Biochemist: The target is a TrmB family transcriptional regulator from Halobacteria, possibly just one domain of it. The site is a largely helical surface, with nonpolar side chains bordered by charged and polar ones.

The target sequence is: MSQQLLTRAANETKPEIPTELDSTSSKLVYLYLRASGSCTIDELQASLDMQKISLYPLLKSLSKKGLVEGEGETYHLAS

The starting nanobody, numbered sequentially rather than by an antibody scheme, is: EVQLVESGGGLVQPGGSLTLSCAASGFTFPILLSAWYRQAPGKKRELVAGVFKSGTLFYMDSVKGRFTISRDNAKNSVYLQMNSLRAEDTAVYYCAAASQGGKLIEYWGQGTLVTVSS

The two are predicted to dock like this:
């Protein structure tokens, strides 16, 4: 399993990607939101080439972990 | 066959500059993310900068303001302009790409060495 693109972006002293993210897709979504600030589900779908049926469960999981928040039709990293 | 080929590494003095290039070939599905990673001796590989298919850019805090990533879609190439280089930037730099054609697949180049030393 390839973890290296999105895992261990920095050593344990300065993690920029939360270690509780365990799938490549969830790391990619998290990183995109970190880079873009906020975006809609449509923007995530277009930018990451992921179907909404895959994106909604990922966003829900990230929200349950306290990492992402939805506001209307947009999503952003939780503070 | 998918290939990522890095070039542009070398020896440079502190404060100097280098441009790294990554040429991509053989992809049949769109590249969703192109990224540069680096691995210093005795350290884990770390993300440096990237560009998404949308054009959205990102940089890790350690390189913000010094490094600039860019992309030339006509040449299927991604570049990392590294300015104000420091000894801690010494590493093997890897080009990586994520592409999705049914499942997400991560591709890696073989690396190019950057040495920042007096």
């Amino acid at each position: 399993m390839s973890q290296q693109l999105l895992t261990r972006a920095a050593n344990e002293t300065k993690p920029e990607i939360p270690t509780e993210l365990d799938s490549t897709s969830s790391k990619l979504v998290y990183l995109y939101l970190r880079a873009s600030g906020s975006c809609t589900i449509d923007e995530l779908q277009a930018s990451l080439d992921m179907q909404k049926i895959s994106l909604y469960p990922l966003l829900k999981s990230l929200s349950k972990k306290g990492l992402v928040e939805g506001e209307g039709e947009t999503y952003h990293l939780a503070s | 066959e998918v290939q990522l080929v890095e070039s542009g590494g070398g020896l440079v003095q502190p404060g100097g500059s280098l441009t790294l290039s990554c040429a991509a070939s053989g992809f049949t599905f769109p590249i969703l993310l192109s990224a540069w990673y680096r691995q210093a001796p005795g350290k884990k590989r770390e993300l440096v900068a990237g560009v998404f298919k949308s054009g959205t850019l990102f940089y890790m805090d350690s390189v913000k303001g010094r490094f600039t990533i860019s992309r030339d879609n006509a040449k299927n190439s991604v570049y990392l302009q590294m300015n104000s280089l420091r000894a801690e930037d010494t590493a093997v730099y890897y080009c990586a790409a994520a592409s999705q054609g049914g499942k997400l697949i991560e591709y890696w180049g073989q690396g190019t060495l950057v040495t920042v030393s007096s």

How do they meet?

Structural biologist: All the structures and outcomes here are computed, not measured, and real binding may differ. The binder's CDR2 covers target Leu31, Tyr32, Ala35 and Leu48. CDR1 meets target Leu28, Leu48 and Asp49, while CDR3 rests on target Thr24 and Leu28.

Biochemist: What does mutating binder phenylalanine 52 to lysine do?

Structural biologist: Predicted binding is much weaker. This CDR2 ring lies against target Leu31, Tyr32, Ala35 and Leu48, whereas the lysine candidate cannot be placed reliably. Burying a charge there is probably costly.

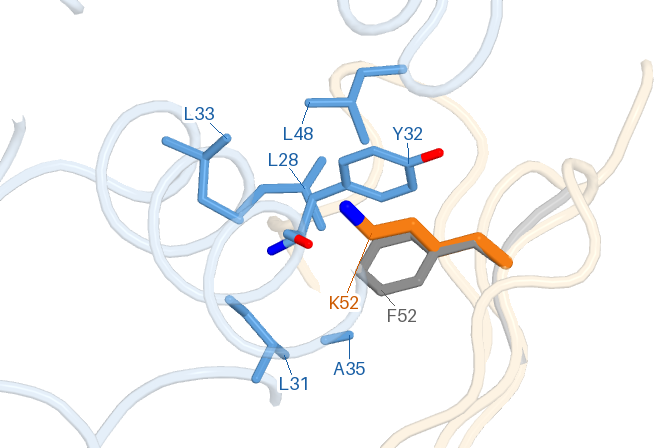
Phenylalanine 52 (gray) to lysine (orange), with target residues including Leu31, Tyr32 and Leu48 in blue. These views use one predicted model apiece and draw its polar contacts as dashes; the description keeps to bonds found in a majority of the models.

Biochemist: And leucine 32 to tryptophan, in CDR1?

Structural biologist: That is expected to reduce affinity sharply. Leucine touches target Leu48 and Asp49; tryptophan leaves the binding arrangement uncertain, perhaps because it is too bulky.

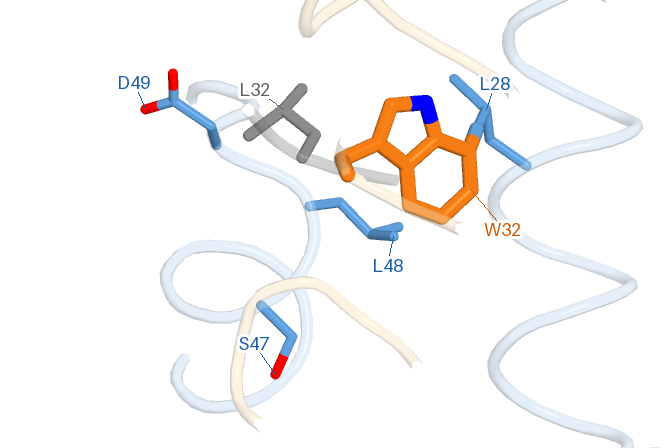
Leucine 32 to tryptophan, beside target Leu28, Leu48 and Asp49.

Biochemist: What about phenylalanine 52 to histidine?

Structural biologist: It scores far below the start, with no dependable placement. A smaller, more polar ring seems a poor substitute against the patch around target Leu31 and Leu48.

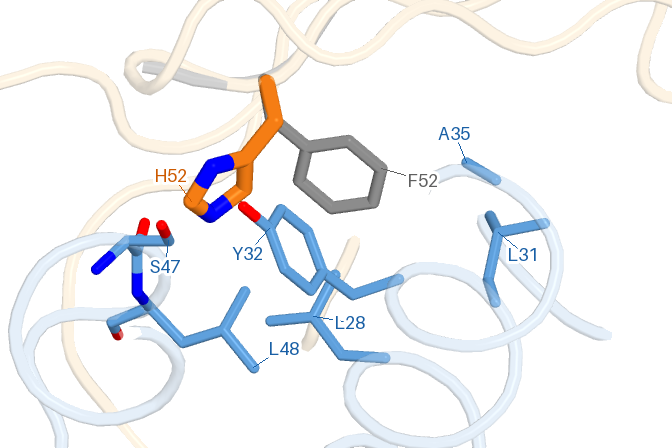
Phenylalanine 52 to histidine, near target Leu31, Tyr32 and Leu48.

Biochemist: In CDR3, how does glutamine 100 to asparagine fare?

Structural biologist: It is predicted to improve binding and becomes the current lead. Glutamine only grazes target Leu48, Asp49 and Met50. Asparagine hydrogen-bonds to the backbone of Asp49, and the binder shifts position. The shorter amide may fit this loop better.

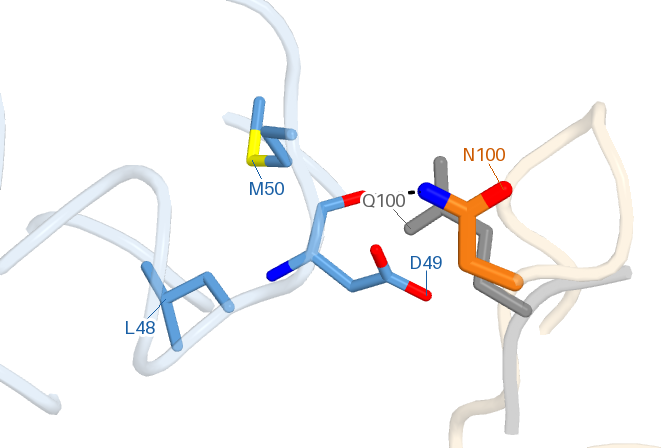
Glutamine 100 to asparagine, with target Leu48, Asp49 and Met50.

Biochemist: On that background, phenylalanine 52 to valine?

Structural biologist: Predicted binding is weaker. Phenylalanine reaches target Leu31, Tyr32 and Leu48, but valine keeps only Tyr32. Although nonpolar, it is probably too short, and new contacts elsewhere do not compensate.

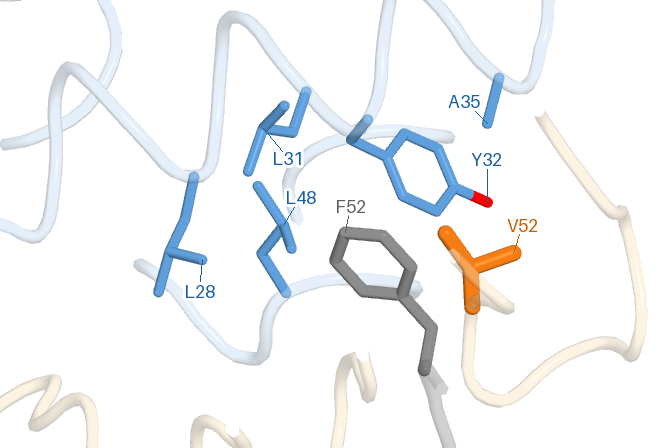
Phenylalanine 52 to valine, near target Leu31, Tyr32 and Leu48.

Biochemist: Does isoleucine 105 to threonine matter?

Structural biologist: Expected affinity is about the same, so isoleucine stays. Neither side chain at this CDR3 position makes lasting contact with the target.

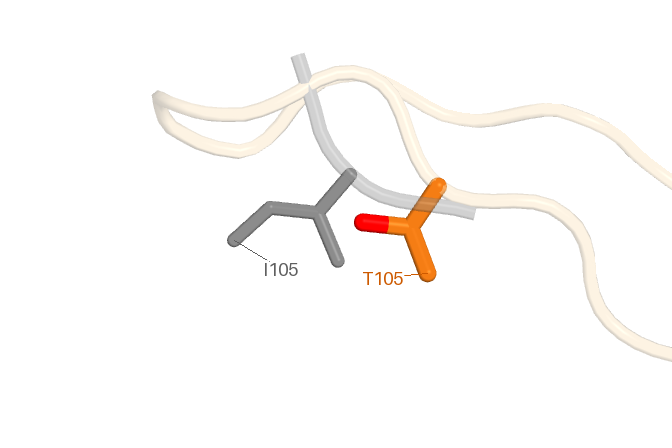
Isoleucine 105 to threonine, with no target residue close enough to show.

Biochemist: And alanine 98 to leucine, also in CDR3?

Structural biologist: This candidate scores about level with the current lead and is not kept. Alanine brushes target Thr24, while leucine sits against Thr24 and Leu28. However, binder Leu33 loses its contact with target Leu28, so the changes may cancel.

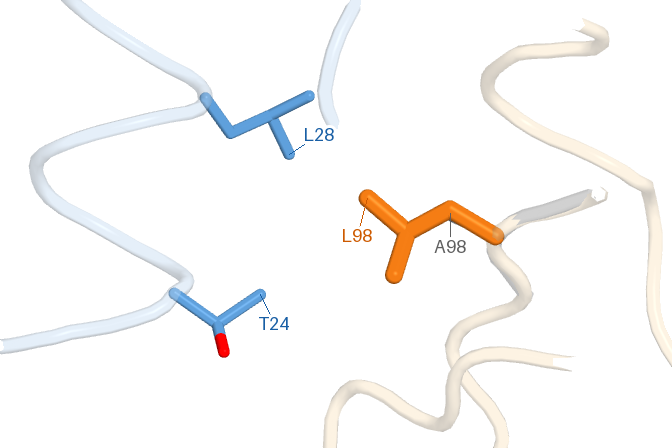
Alanine 98 to leucine, beside target Thr24 and Leu28.

Biochemist: What happens with phenylalanine 58 to leucine, in CDR2?

Structural biologist: Predicted binding is stronger, and the mutation carries forward. Leucine retains the ring's contacts with target Leu31 and Ala35 and adds Arg34. A branched, flexible side chain may follow this helix more closely.

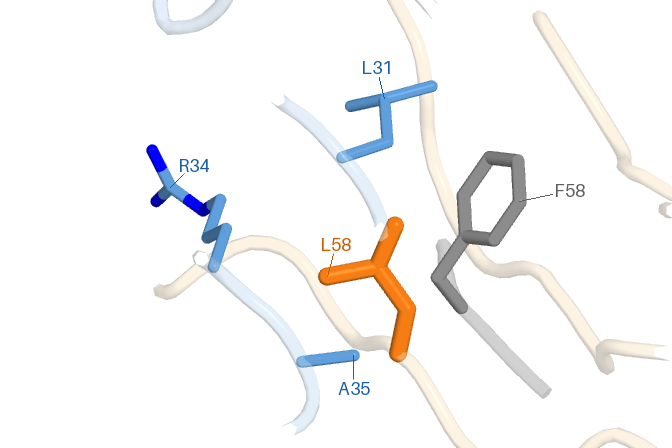
Phenylalanine 58 to leucine, with target Leu31, Arg34 and Ala35.

Biochemist: Next door, leucine 57 to tryptophan?

Structural biologist: Predicted binding hardly changes, so leucine remains. Both residues merely skim target Ala35, and although some contacts rearrange elsewhere, the added bulk appears to go unused.

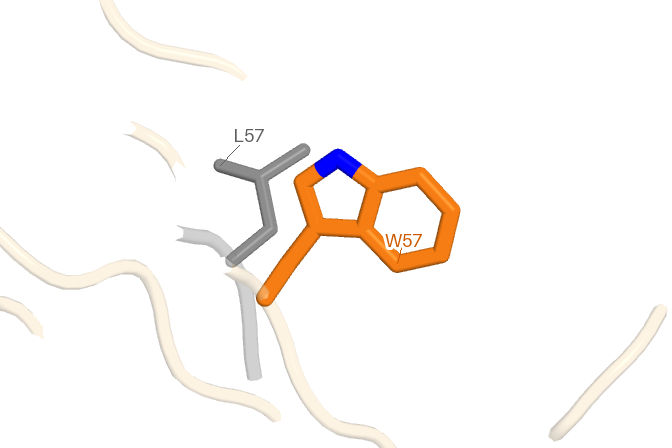
Leucine 57 to tryptophan, with no target residue near enough to draw.

Biochemist: How about leucine 32 to tyrosine?

Structural biologist: It is predicted to impair binding severely. In the current lead, leucine touches target Leu28, Leu48 and Asp49; tyrosine keeps only Leu28. Binder Asn100 also loses its hydrogen bond to target Asp49. As with tryptophan, a large ring may not fit beside that loop.

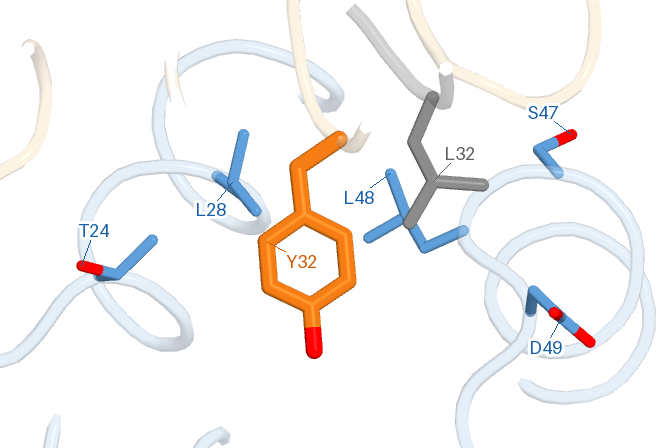
Leucine 32 to tyrosine, near target Leu28, Leu48 and Asp49.

Biochemist: And phenylalanine 52 to serine?

Structural biologist: That scores far below the current lead. Serine hydrogen-bonds to the backbone of target Ser47 and still touches Leu48, but gives up Leu31, Tyr32 and Ala35 as the binder moves. A polar contact apparently cannot replace broad nonpolar coverage.

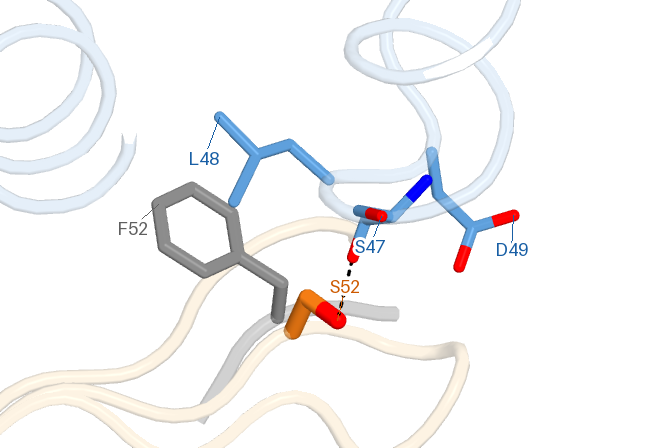
Phenylalanine 52 to serine, with target Ser47, Leu48 and Asp49.

Biochemist: What does leucine 33 to tyrosine do in CDR1?

Structural biologist: It is expected to enhance affinity, making this candidate the current lead. Leucine meets only target Leu28, while tyrosine spans Leu28 and Leu31, probably through its longer reach. Binder Asn100 also gains a hydrogen bond to the backbone of target Leu48, though some packing elsewhere is lost.

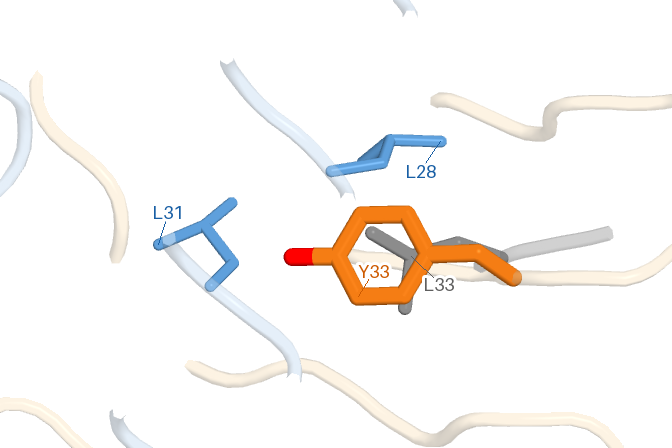
Leucine 33 to tyrosine, beside target Leu28 and Leu31.

Biochemist: And from there, tyrosine 33 to isoleucine?

Structural biologist: Predicted binding is far weaker, so tyrosine stays. Isoleucine keeps target Leu28 but misses Leu31, and binder Asn100 loses its bond to target Leu48. Like leucine, it seems too short to bridge these helical turns.

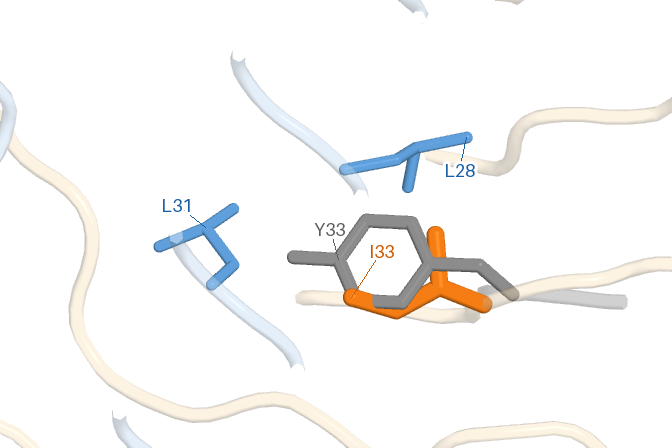
Tyrosine 33 to isoleucine, beside target Leu28 and Leu31.

Biochemist: What about leucine 58 to aspartate?

Structural biologist: The mutation is expected to reduce affinity greatly. Leucine lies against target Leu31, Arg34 and Ala35, whereas aspartate holds no stable contact. Despite the nearby arginine, this spot seems to need nonpolar surface more than a negative charge.

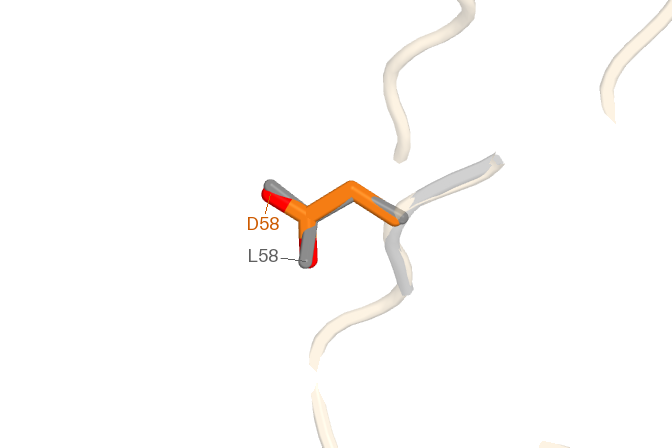
Leucine 58 to aspartate, with no target residue close enough to show.

Biochemist: Also in CDR2, threonine 56 to phenylalanine?

Structural biologist: This candidate scores above the current lead and replaces it. Threonine touches only target Ala35; phenylalanine covers Tyr32, Ala35 and Ser36, plausibly extending the nonpolar interface. Binder Ser54 also gains a hydrogen bond to target Tyr32.

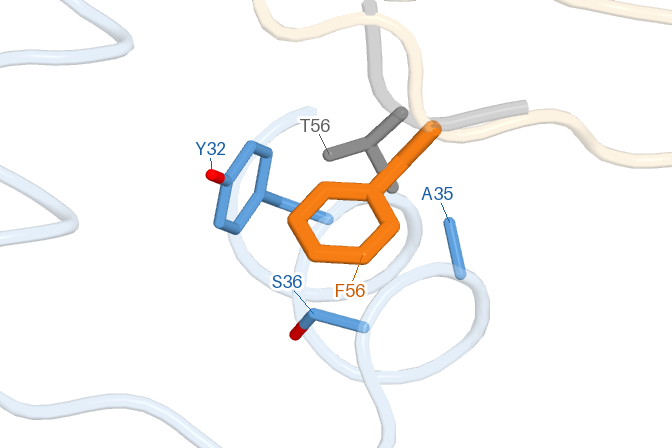
Threonine 56 to phenylalanine, with target Tyr32, Ala35 and Ser36.

Biochemist: How does asparagine 100 to histidine compare?

Structural biologist: It is predicted to impair binding. Histidine preserves the packing and backbone hydrogen bond at target Asp49 but loses the bond to Leu48. The compact amide probably matches the loop's geometry better.

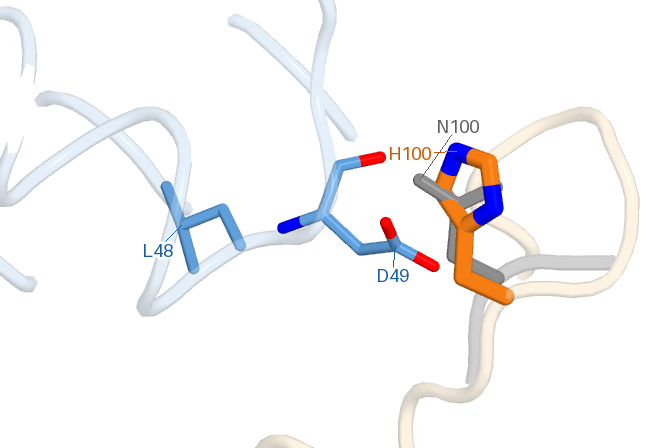
Asparagine 100 to histidine, near target Leu48 and Asp49.

Biochemist: And tyrosine 59 to methionine?

Structural biologist: Expected affinity is essentially unchanged, and the current lead stands. This CDR2 tyrosine only just reaches target Arg34, and methionine makes no persistent contact, so there seems little to lose.

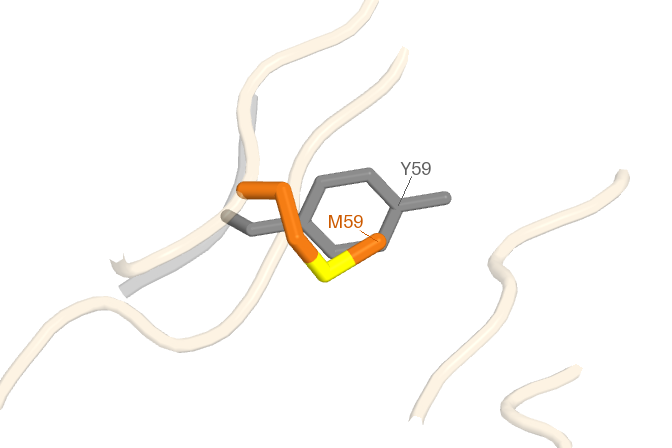
Tyrosine 59 to methionine, with no target residue near enough to draw.

Biochemist: Which candidate is best overall?

Structural biologist: The one combining leucine 33 to tyrosine, threonine 56 to phenylalanine, phenylalanine 58 to leucine and glutamine 100 to asparagine. Its predicted binding is much stronger than the start's, and its interface is modelled with confidence.

Its sequence is: EVQLVESGGGLVQPGGSLTLSCAASGFTFPILYSAWYRQAPGKKRELVAGVFKSGFLLYMDSVKGRFTISRDNAKNSVYLQMNSLRAEDTAVYYCAAASNGGKLIEYWGQGTLVTVSS

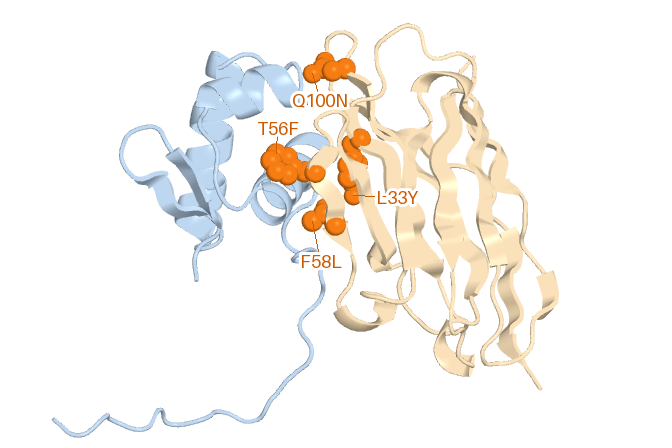
The whole final complex, with the target pale blue, the binder pale orange and side chains that differ from the start as orange spheres.

Biochemist: So what does this target want from a binder?

Structural biologist: The predictions favor nonpolar coverage of the target helix from Leu28 to Ser36. On the binder, that means Phe52 at the center, aromatic reach from Tyr33 and Phe56, and a leucine at 58. At the target's Leu48 and Asp49, they favor binder Leu32 for packing and Asn100 for backbone hydrogen bonds. Binder Leu104 also covers target Leu28, and binder Glu106 forms a salt bridge with target Lys27, though no candidate tests either.

They argue against small, polar or charged residues at binder position 52, large rings at 32, shorter aliphatic chains at 33, aspartate at 58, and glutamine or histidine at 100. The mutations at 57, 59, 98 and 105 offer no clear predicted gain.